The starting design is a 65-residue helical minibinder with one short strand, modelled against a sugar O-acetyltransferase from Kocuria. Every structure here is computed, and every verdict on binding is drawn from those models rather than from measurement.

Target sequence: MGHAGRNVHFEPTLRVEFGFNISVGDDFYVSFDCVMLDGGGITIGDSVLIGPRTRIFTTNHALDPDERAAGACMARPVRIGDQAWIGGSVVINPGVSIGDGAVIGSGSVVTSDQPARSVAAGVPARVLREITDRDRTGWPS

Starting design: MTAEEAMERILEIARELDGPDEVAREVREVLQQYAEDNNGLVKESEFMAVMELALKELEEKLAAQ

Here is the predicted structure of the unmutated complex.
């Protein structure tokens, strides 16, 4: 792990390509059987929750088959903002930024940036709605 | 920055710094600049060489603790 904040929890088995190119903040939790291919860099903020079997990719091979055969690839970092909740069995593609407080529904394929405090889901993931005060449950203070 | 220049910078960082965390941080910055200078487009063999060197140097720092 390249950097880890305080109070981090990794459930077995997190599989990484390199490990040193992953940075996570405080109070980070990742559930079982996740994969992080960190060649292009993965930065995760504070208080992030990631569900089981989620995959984060940071490299693509070139789309042109001749360029792909010649070894061309695209390395693009992934960023996950503070307080994000990534569901289970999510795929996050290279270069995606997920805003602070965003929720990504289980089973989604995230191909583009996701706004802060939004709920997104689907293949490809689409923003379903904003998270507002109407979502508050009154959980104790 | 070329792959060769990135590898030279990684070796320089490993010589100058002893702590694995600070080496990892500085190496990540080099890797970010390498990718940005090429607009994300890299040759896989060169990219892997840079990444493998970075991993080797960091593992040596961790083993030295």
């Amino acid at each position: 792990m390249g950097h880890a904040g305080r109070n981090v929890h990794f459930e077995p088995t997190l599989r990484v390509e390199f490990g040193f190119n992953i940075s996570v903040g405080d109070d980070f939790y990742v559930s079982f059987d996740c994969v992080m291919l960190d060649g292009g860099g993965i930065t995760i903020g504070d208080s992030v929750l990631i569900g089981p079997r989620t995959r984060i990719f940071t490299t693509n091979h070139a789309l042109d088959p001749d360029e792909r055969a010649a070894g061309a690839c695209m390395a693009r970092p992934v960023r996950i903002g503070d307080q994000a909740w990534i569901g289970g069995s999510v795929v996050i593609n290279p270069g995606v930024s997920i805003g602070d407080g965003a929720v990504i529904g289980s089973g989604s394929v995230v191909t583009s940036d996701q706004p802060a405090r939004s709920v997104a889901a689907g293949v490809p993931a689409r923003v379903l709605r904003e998270i507002t005060d109407r979502d508050r449950t009154g959980w104790p203070s | 920055m070329t792959a060769e220049e990135a590898m030279e910078r990684i070796l320089e960082i490993a010589r100058e710094l002893d702590g694995p965390d600070e080496v990892a941080r500085e190496v990540r910055e080099v890797l970010q600049q390498y990718a940005e200078d090429n607009n994300g487009l890299v040759k896989e063999s060169e990219f892997m060489a840079v990444m493998e060197l970075a991993l080797k140097e960091l593992e040596e720092k961790l083993a030295a603790q």

The binder sits across two neighbouring patches. At one, its L31 in helix 2 and its M48, M51, A54, L55 and L58 in helix 3 gather around the target's loop residues F18 and F20, while binder R28 hydrogen-bonds to the backbone of target G2 and F20. At the other, the binder's loop and strand run alongside the target, with the main chain of N39, G40, V42 and E44 hydrogen-bonded to target R76, A75, C73 and G71, respectively. Each mutant is built on the best design so far, the incumbent, and compared with it.

The first mutant combines E44N and L55V in helix 3, and it comes out behind in the prediction. E44 had rested against target G71 and L55 against target F20, but the mutant cannot be placed reliably on the target. Shortening either side chain could be responsible.

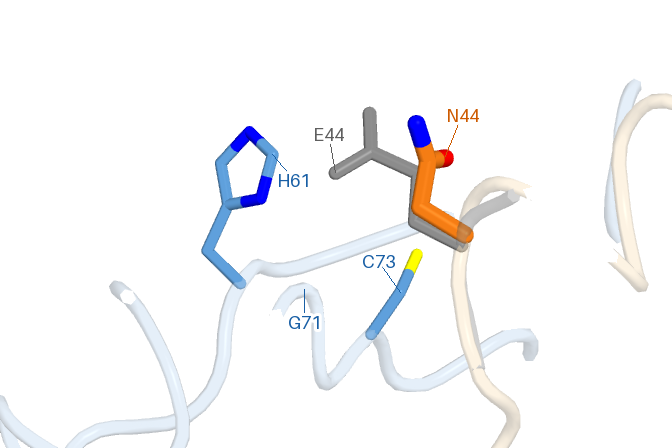
E44N near target H61, G71 and C73, with the old side chain in gray, the new one in orange and the target's residues in blue. Here and below, any dashes link polar atoms that lie close in one sampled model; the text goes by what most predictions agree on, which may be fewer bonds.

N39W with V42W is predicted to be severely damaging. The original loop and strand residues bond through their backbones to target R76 and C73, and with the tryptophans no dependable binding arrangement emerges. The bulky rings may keep the main chains from lying side by side.

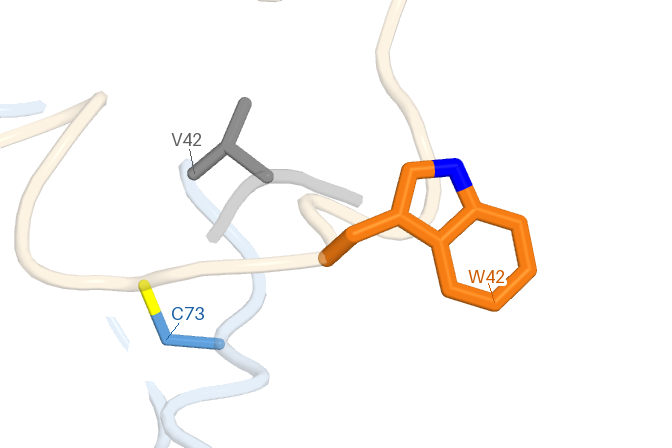
V42W beside target C73, with the mutant laid onto the earlier design's pose.

L31V, in helix 2, comes out far ahead in the prediction and becomes the incumbent. Valine touches target F20 as leucine did, while binder V27 now reaches that ring too and binder Q32 hydrogen-bonds to target N21. A smaller hydrophobic side chain probably lets the helix settle closer, so an edit can pay off through its neighbours.

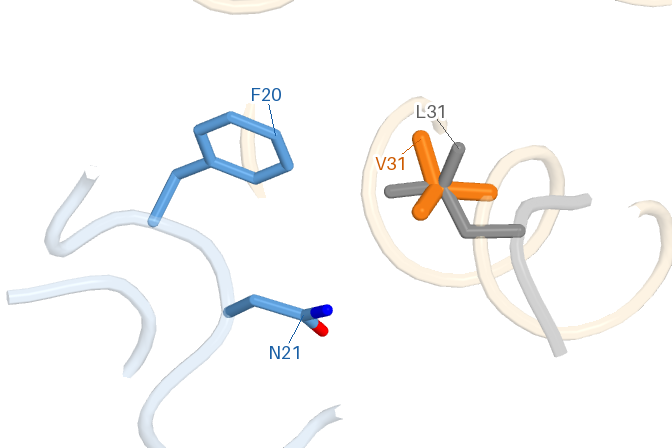
L31V next to target F20 and N21.

A35M is predicted to be tolerated, with no real gain, and is not kept. Alanine at this helix 2 site only grazes target A75, whereas methionine rests against it, and binder R28 adds contact with target G2 and F20. However, binder F47 loses target A75 and binder Q32 loses its bond to target N21, so gains and losses may cancel.

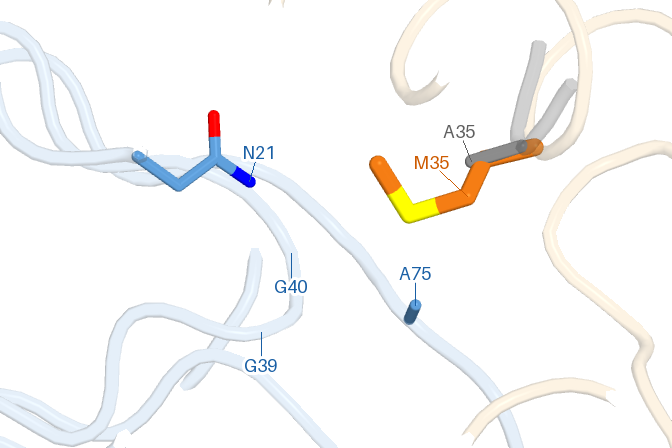
A35M among target N21, G39, G40 and A75.

Pairing G40N with A54L puts the mutant far behind in the prediction. Binder G40 had shared a backbone hydrogen bond with target A75, and A54 had lain against target F20, but the mutant's placement is uncertain. The loop may need glycine's flexibility, or leucine may crowd the ring, and the pair cannot separate these causes.

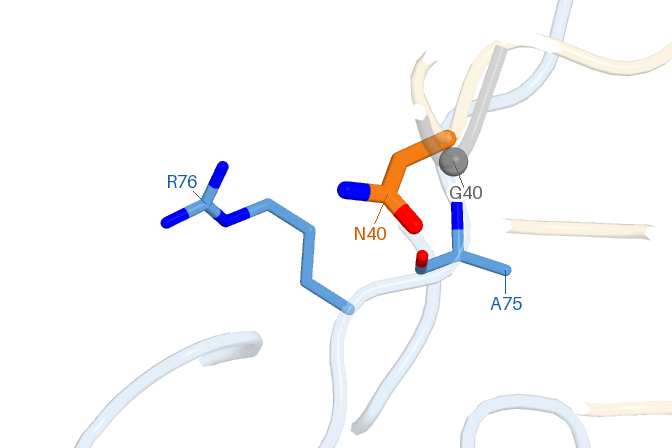
Binder edit G40N near target A75 and R76.

F47Y together with A54P is predicted to be very damaging. Tyrosine keeps phenylalanine's contacts with target G39, T59 and A75 and adds a hydrogen bond to the G39 backbone, while proline still meets target F20. These contacts do not explain the loss. Proline within helix 3 is a plausible cause, since it lacks the amide hydrogen a helix uses, but neither edit is tested alone.

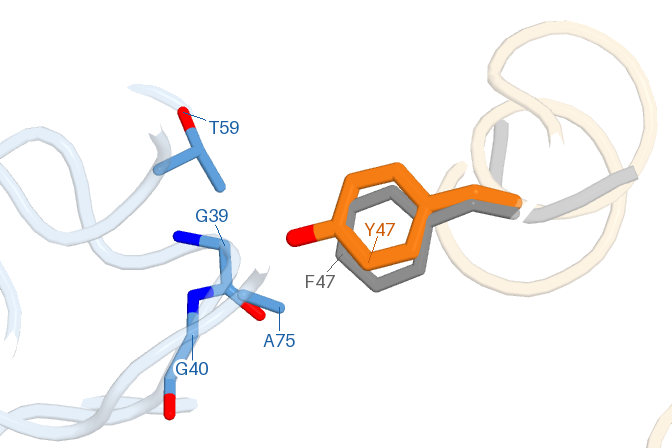
F47Y among target G39, G40, T59 and A75.

With K43P, in the strand, the design falls far behind in the prediction. Lysine only brushes target A70 and G71, and proline only G71, but neighbouring binder V42 loses its packing against target C73. Proline's restricted backbone probably distorts the strand, even at a site whose side chain does little.

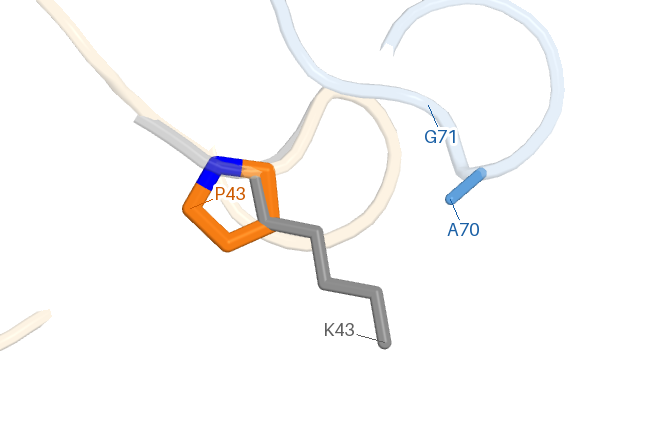
K43P beside target A70 and G71.

V27F plus L55Q is predicted to be advantageous, and both edits join L31V in the incumbent. Phenylalanine takes over valine's contact with target F20, offering ring against ring. Where leucine touched F20, glutamine lies against target F18 and hydrogen-bonds to its backbone, a suitable job for an amide beside a loop. Binder R28 also gains packing on F20, while binder Q32 loses its bond to target N21. Either edit, or both, may supply the benefit.

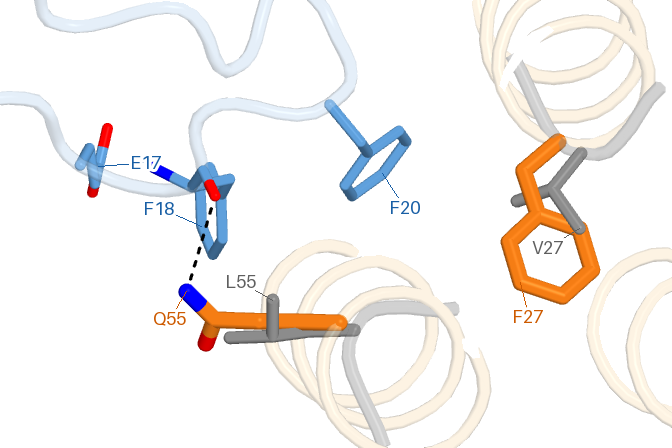
L55Q and V27F with target E17, F18 and F20.

L58K, late in helix 3, comes out far behind in the prediction. Leucine only skims target F20 in this incumbent and lysine makes fuller contact, so contact alone does not account for the result. A likely cost is bringing a charge into the hydrophobic cluster around that ring.

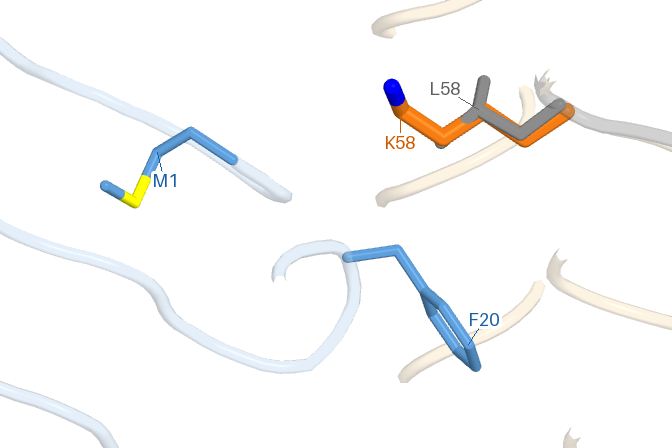
L58K near target M1 and F20.

The mutant carrying K43N and E44K comes out level in the prediction, and the incumbent stays. Asparagine turns a glancing approach to target A70 and G71 into a hydrogen bond with the A70 backbone. Lysine at binder position 44 keeps glutamate's contacts with G71 and exchanges target C73 for H61. A new hydrogen bond need not bring a net gain, perhaps because its partners give up bonds to water.

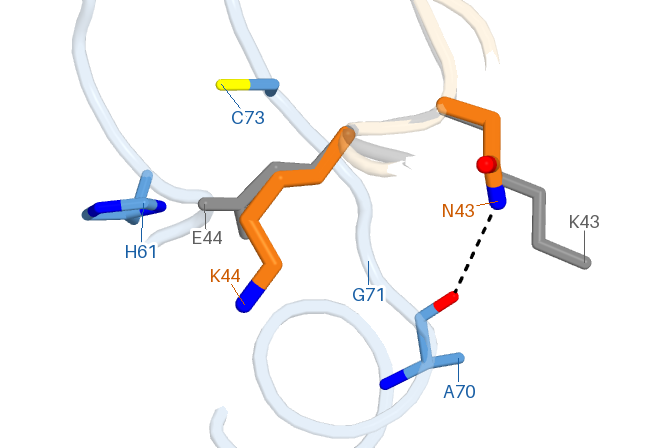
E44K and K43N with target H61, A70, G71 and C73.

S45P, near the start of helix 3, is predicted to be damaging. Neither residue makes lasting contact with the target, yet binder R28 loses its hydrogen bond to the backbone of target F20. Proline may shift the helix in a way that is felt across the interface.

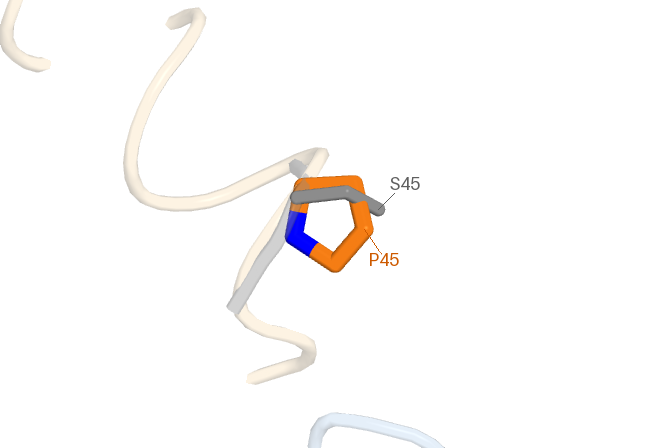
S45P, with no target residue close enough to be drawn.

F27D sends the design far behind in the prediction. Phenylalanine lies against target F20, whereas aspartate hardly reaches it. The edit removes a broad nonpolar surface from helix 2 and leaves a short, charged group, which probably suits the target's aromatic ring poorly.

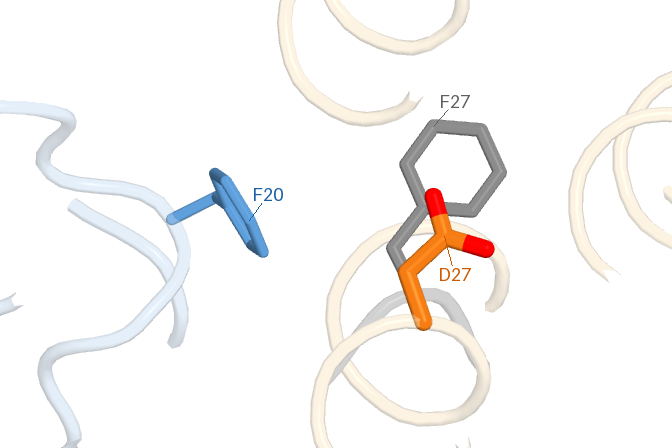
F27D beside target F20.

For M51V, in helix 3, the predicted effect is damaging. Methionine spans target F18, F20 and G39, while valine keeps the rings but loses G39. Reach seems to matter here, so the shortening that helps at binder position 31 is no general rule.

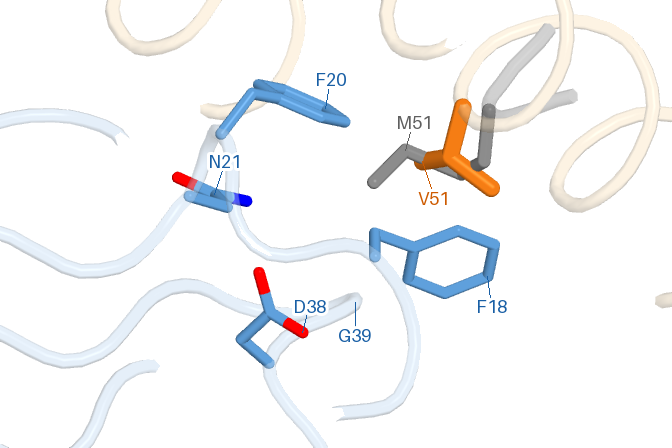
M51V among target F18, F20, N21, D38 and G39.

E44K alone is predicted to be tolerated, changing little, and is not carried forward. Again the side chain trades target C73 for H61, while the packing and backbone hydrogen bond with target G71 persist. That a charge reversal matters so little suggests that this position works largely through its main chain.

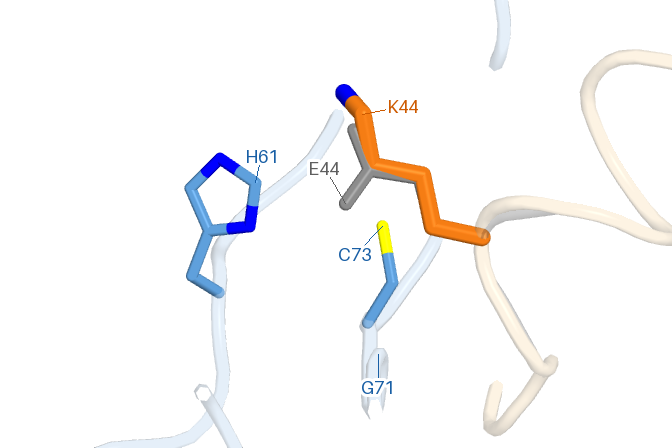
E44K near target H61, G71 and C73.

A35L comes out ahead in the prediction and is added to the incumbent. Where alanine scarcely meets target A75, leucine sits against both A75 and target G40, although binder V42 loses packing on target C73. Since methionine brought no gain here in an earlier incumbent, size alone seems insufficient, and leucine's branched shape may fit this surface better.

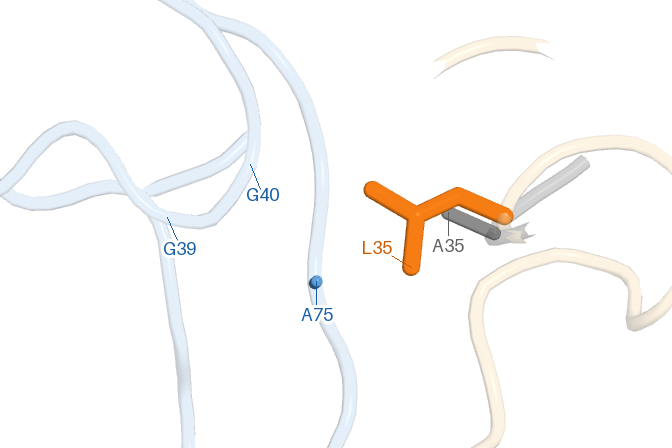
A35L with target G39, G40 and A75.

A24L, in helix 2, is predicted to be damaging. Alanine lightly brushes target G2, and leucine presses against both G2 and target F20. In exchange, binder F27 loses its contact with F20, and binder R28 loses its hydrogen bonds to the G2 and F20 backbone. The added bulk appears to displace more valuable interactions.

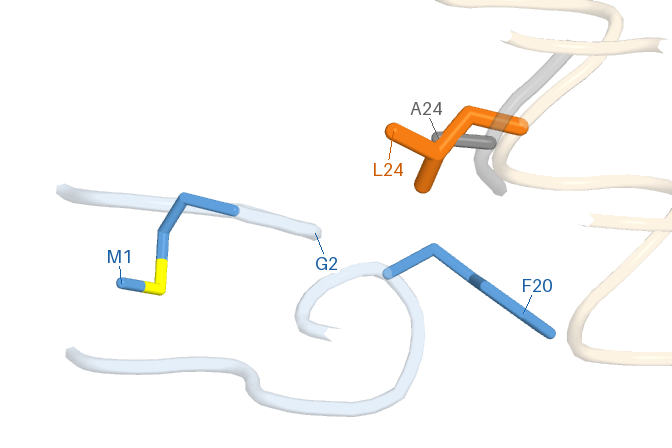
A24L near target M1, G2 and F20.

R28Y leaves the mutant far behind in the prediction. Arginine, from helix 2, bonds to the backbone of target G2 and F20 and lies along F20 and N21. Tyrosine retains only the N21 contact. Its new hydrogen bond to target T43, and one from binder Q32 to the backbone of target G40, apparently do not compensate.

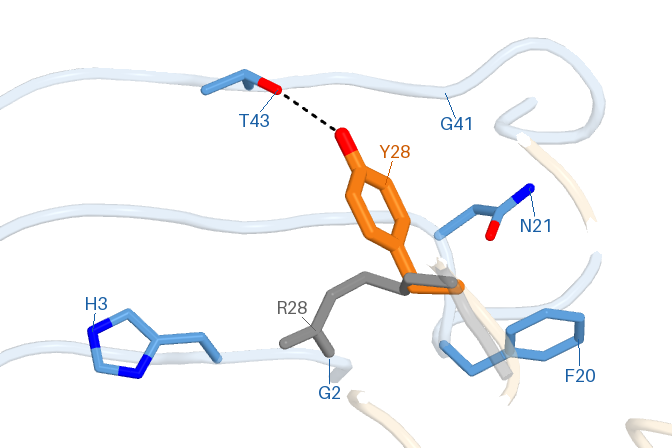
R28Y among target G2, H3, F20, N21, G41 and T43.

R28W is predicted to be severely damaging. Tryptophan touches target N21 but makes none of arginine's hydrogen bonds, and binder M51 and L58 lose their packing on target G39 and F20, respectively. Both aromatic replacements suggest that this site needs arginine's long, flexible arm and its ability to donate hydrogen bonds to backbone carbonyls.

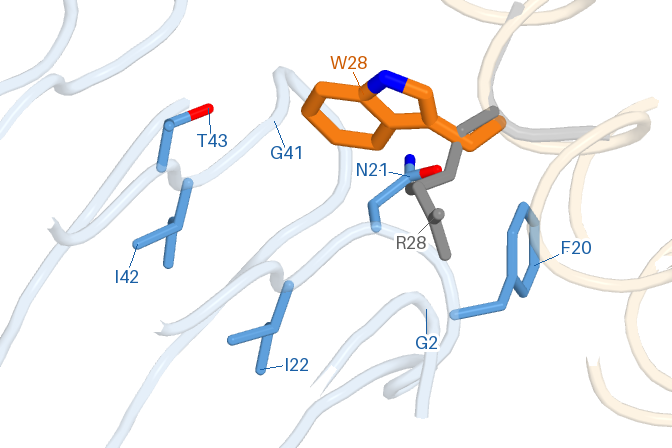
R28W among target G2, F20, N21, I22, G41, I42 and T43.

The best design of the series carries V27F, L31V, A35L and L55Q. It comes out far ahead of the start in the prediction, and its interface is modelled with confidence.

Final design: MTAEEAMERILEIARELDGPDEVAREFREVVQQYLEDNNGLVKESEFMAVMELAQKELEEKLAAQ

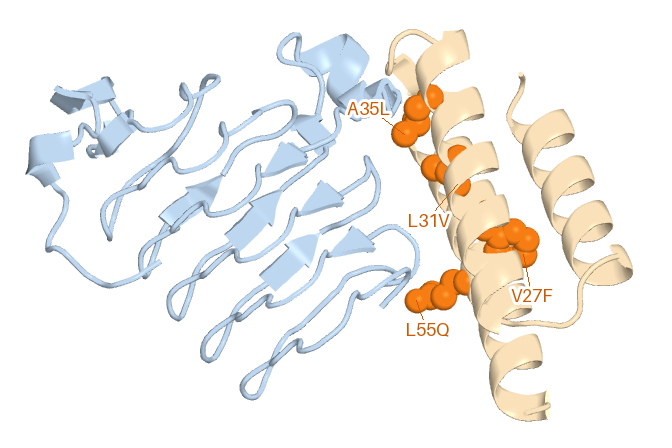
The whole final complex, with the target in pale blue, the binder in pale orange and the side chains that differ from the start as orange spheres.

Against this target, the predictions favor a closely fitted hydrophobic cradle around target F18 and F20. On the binder, that means a small valine at 31, a long methionine at 51 and nonpolar residues at 27 and 58, with M48 and A54 completing the surface. They favor arginine at 28 to bond with the target's loop backbone, and F27 and Q55 as a pair, the glutamine reaching the backbone of target F18.

At the other patch, the favored designs preserve the main-chain hydrogen bonds of binder positions 39, 40, 42 and 44, with binder L35 and F47 against target A75 and L41 against target M74. Binder positions 43 and 44 accept some polar substitutions. The predictions disfavor charge at 27 or 58, aromatic rings at 28, extra bulk at 24, and proline at 43 or 45. Larger residues at 39, 40, 42 and 54 are also suspect, although they are seen only in paired edits.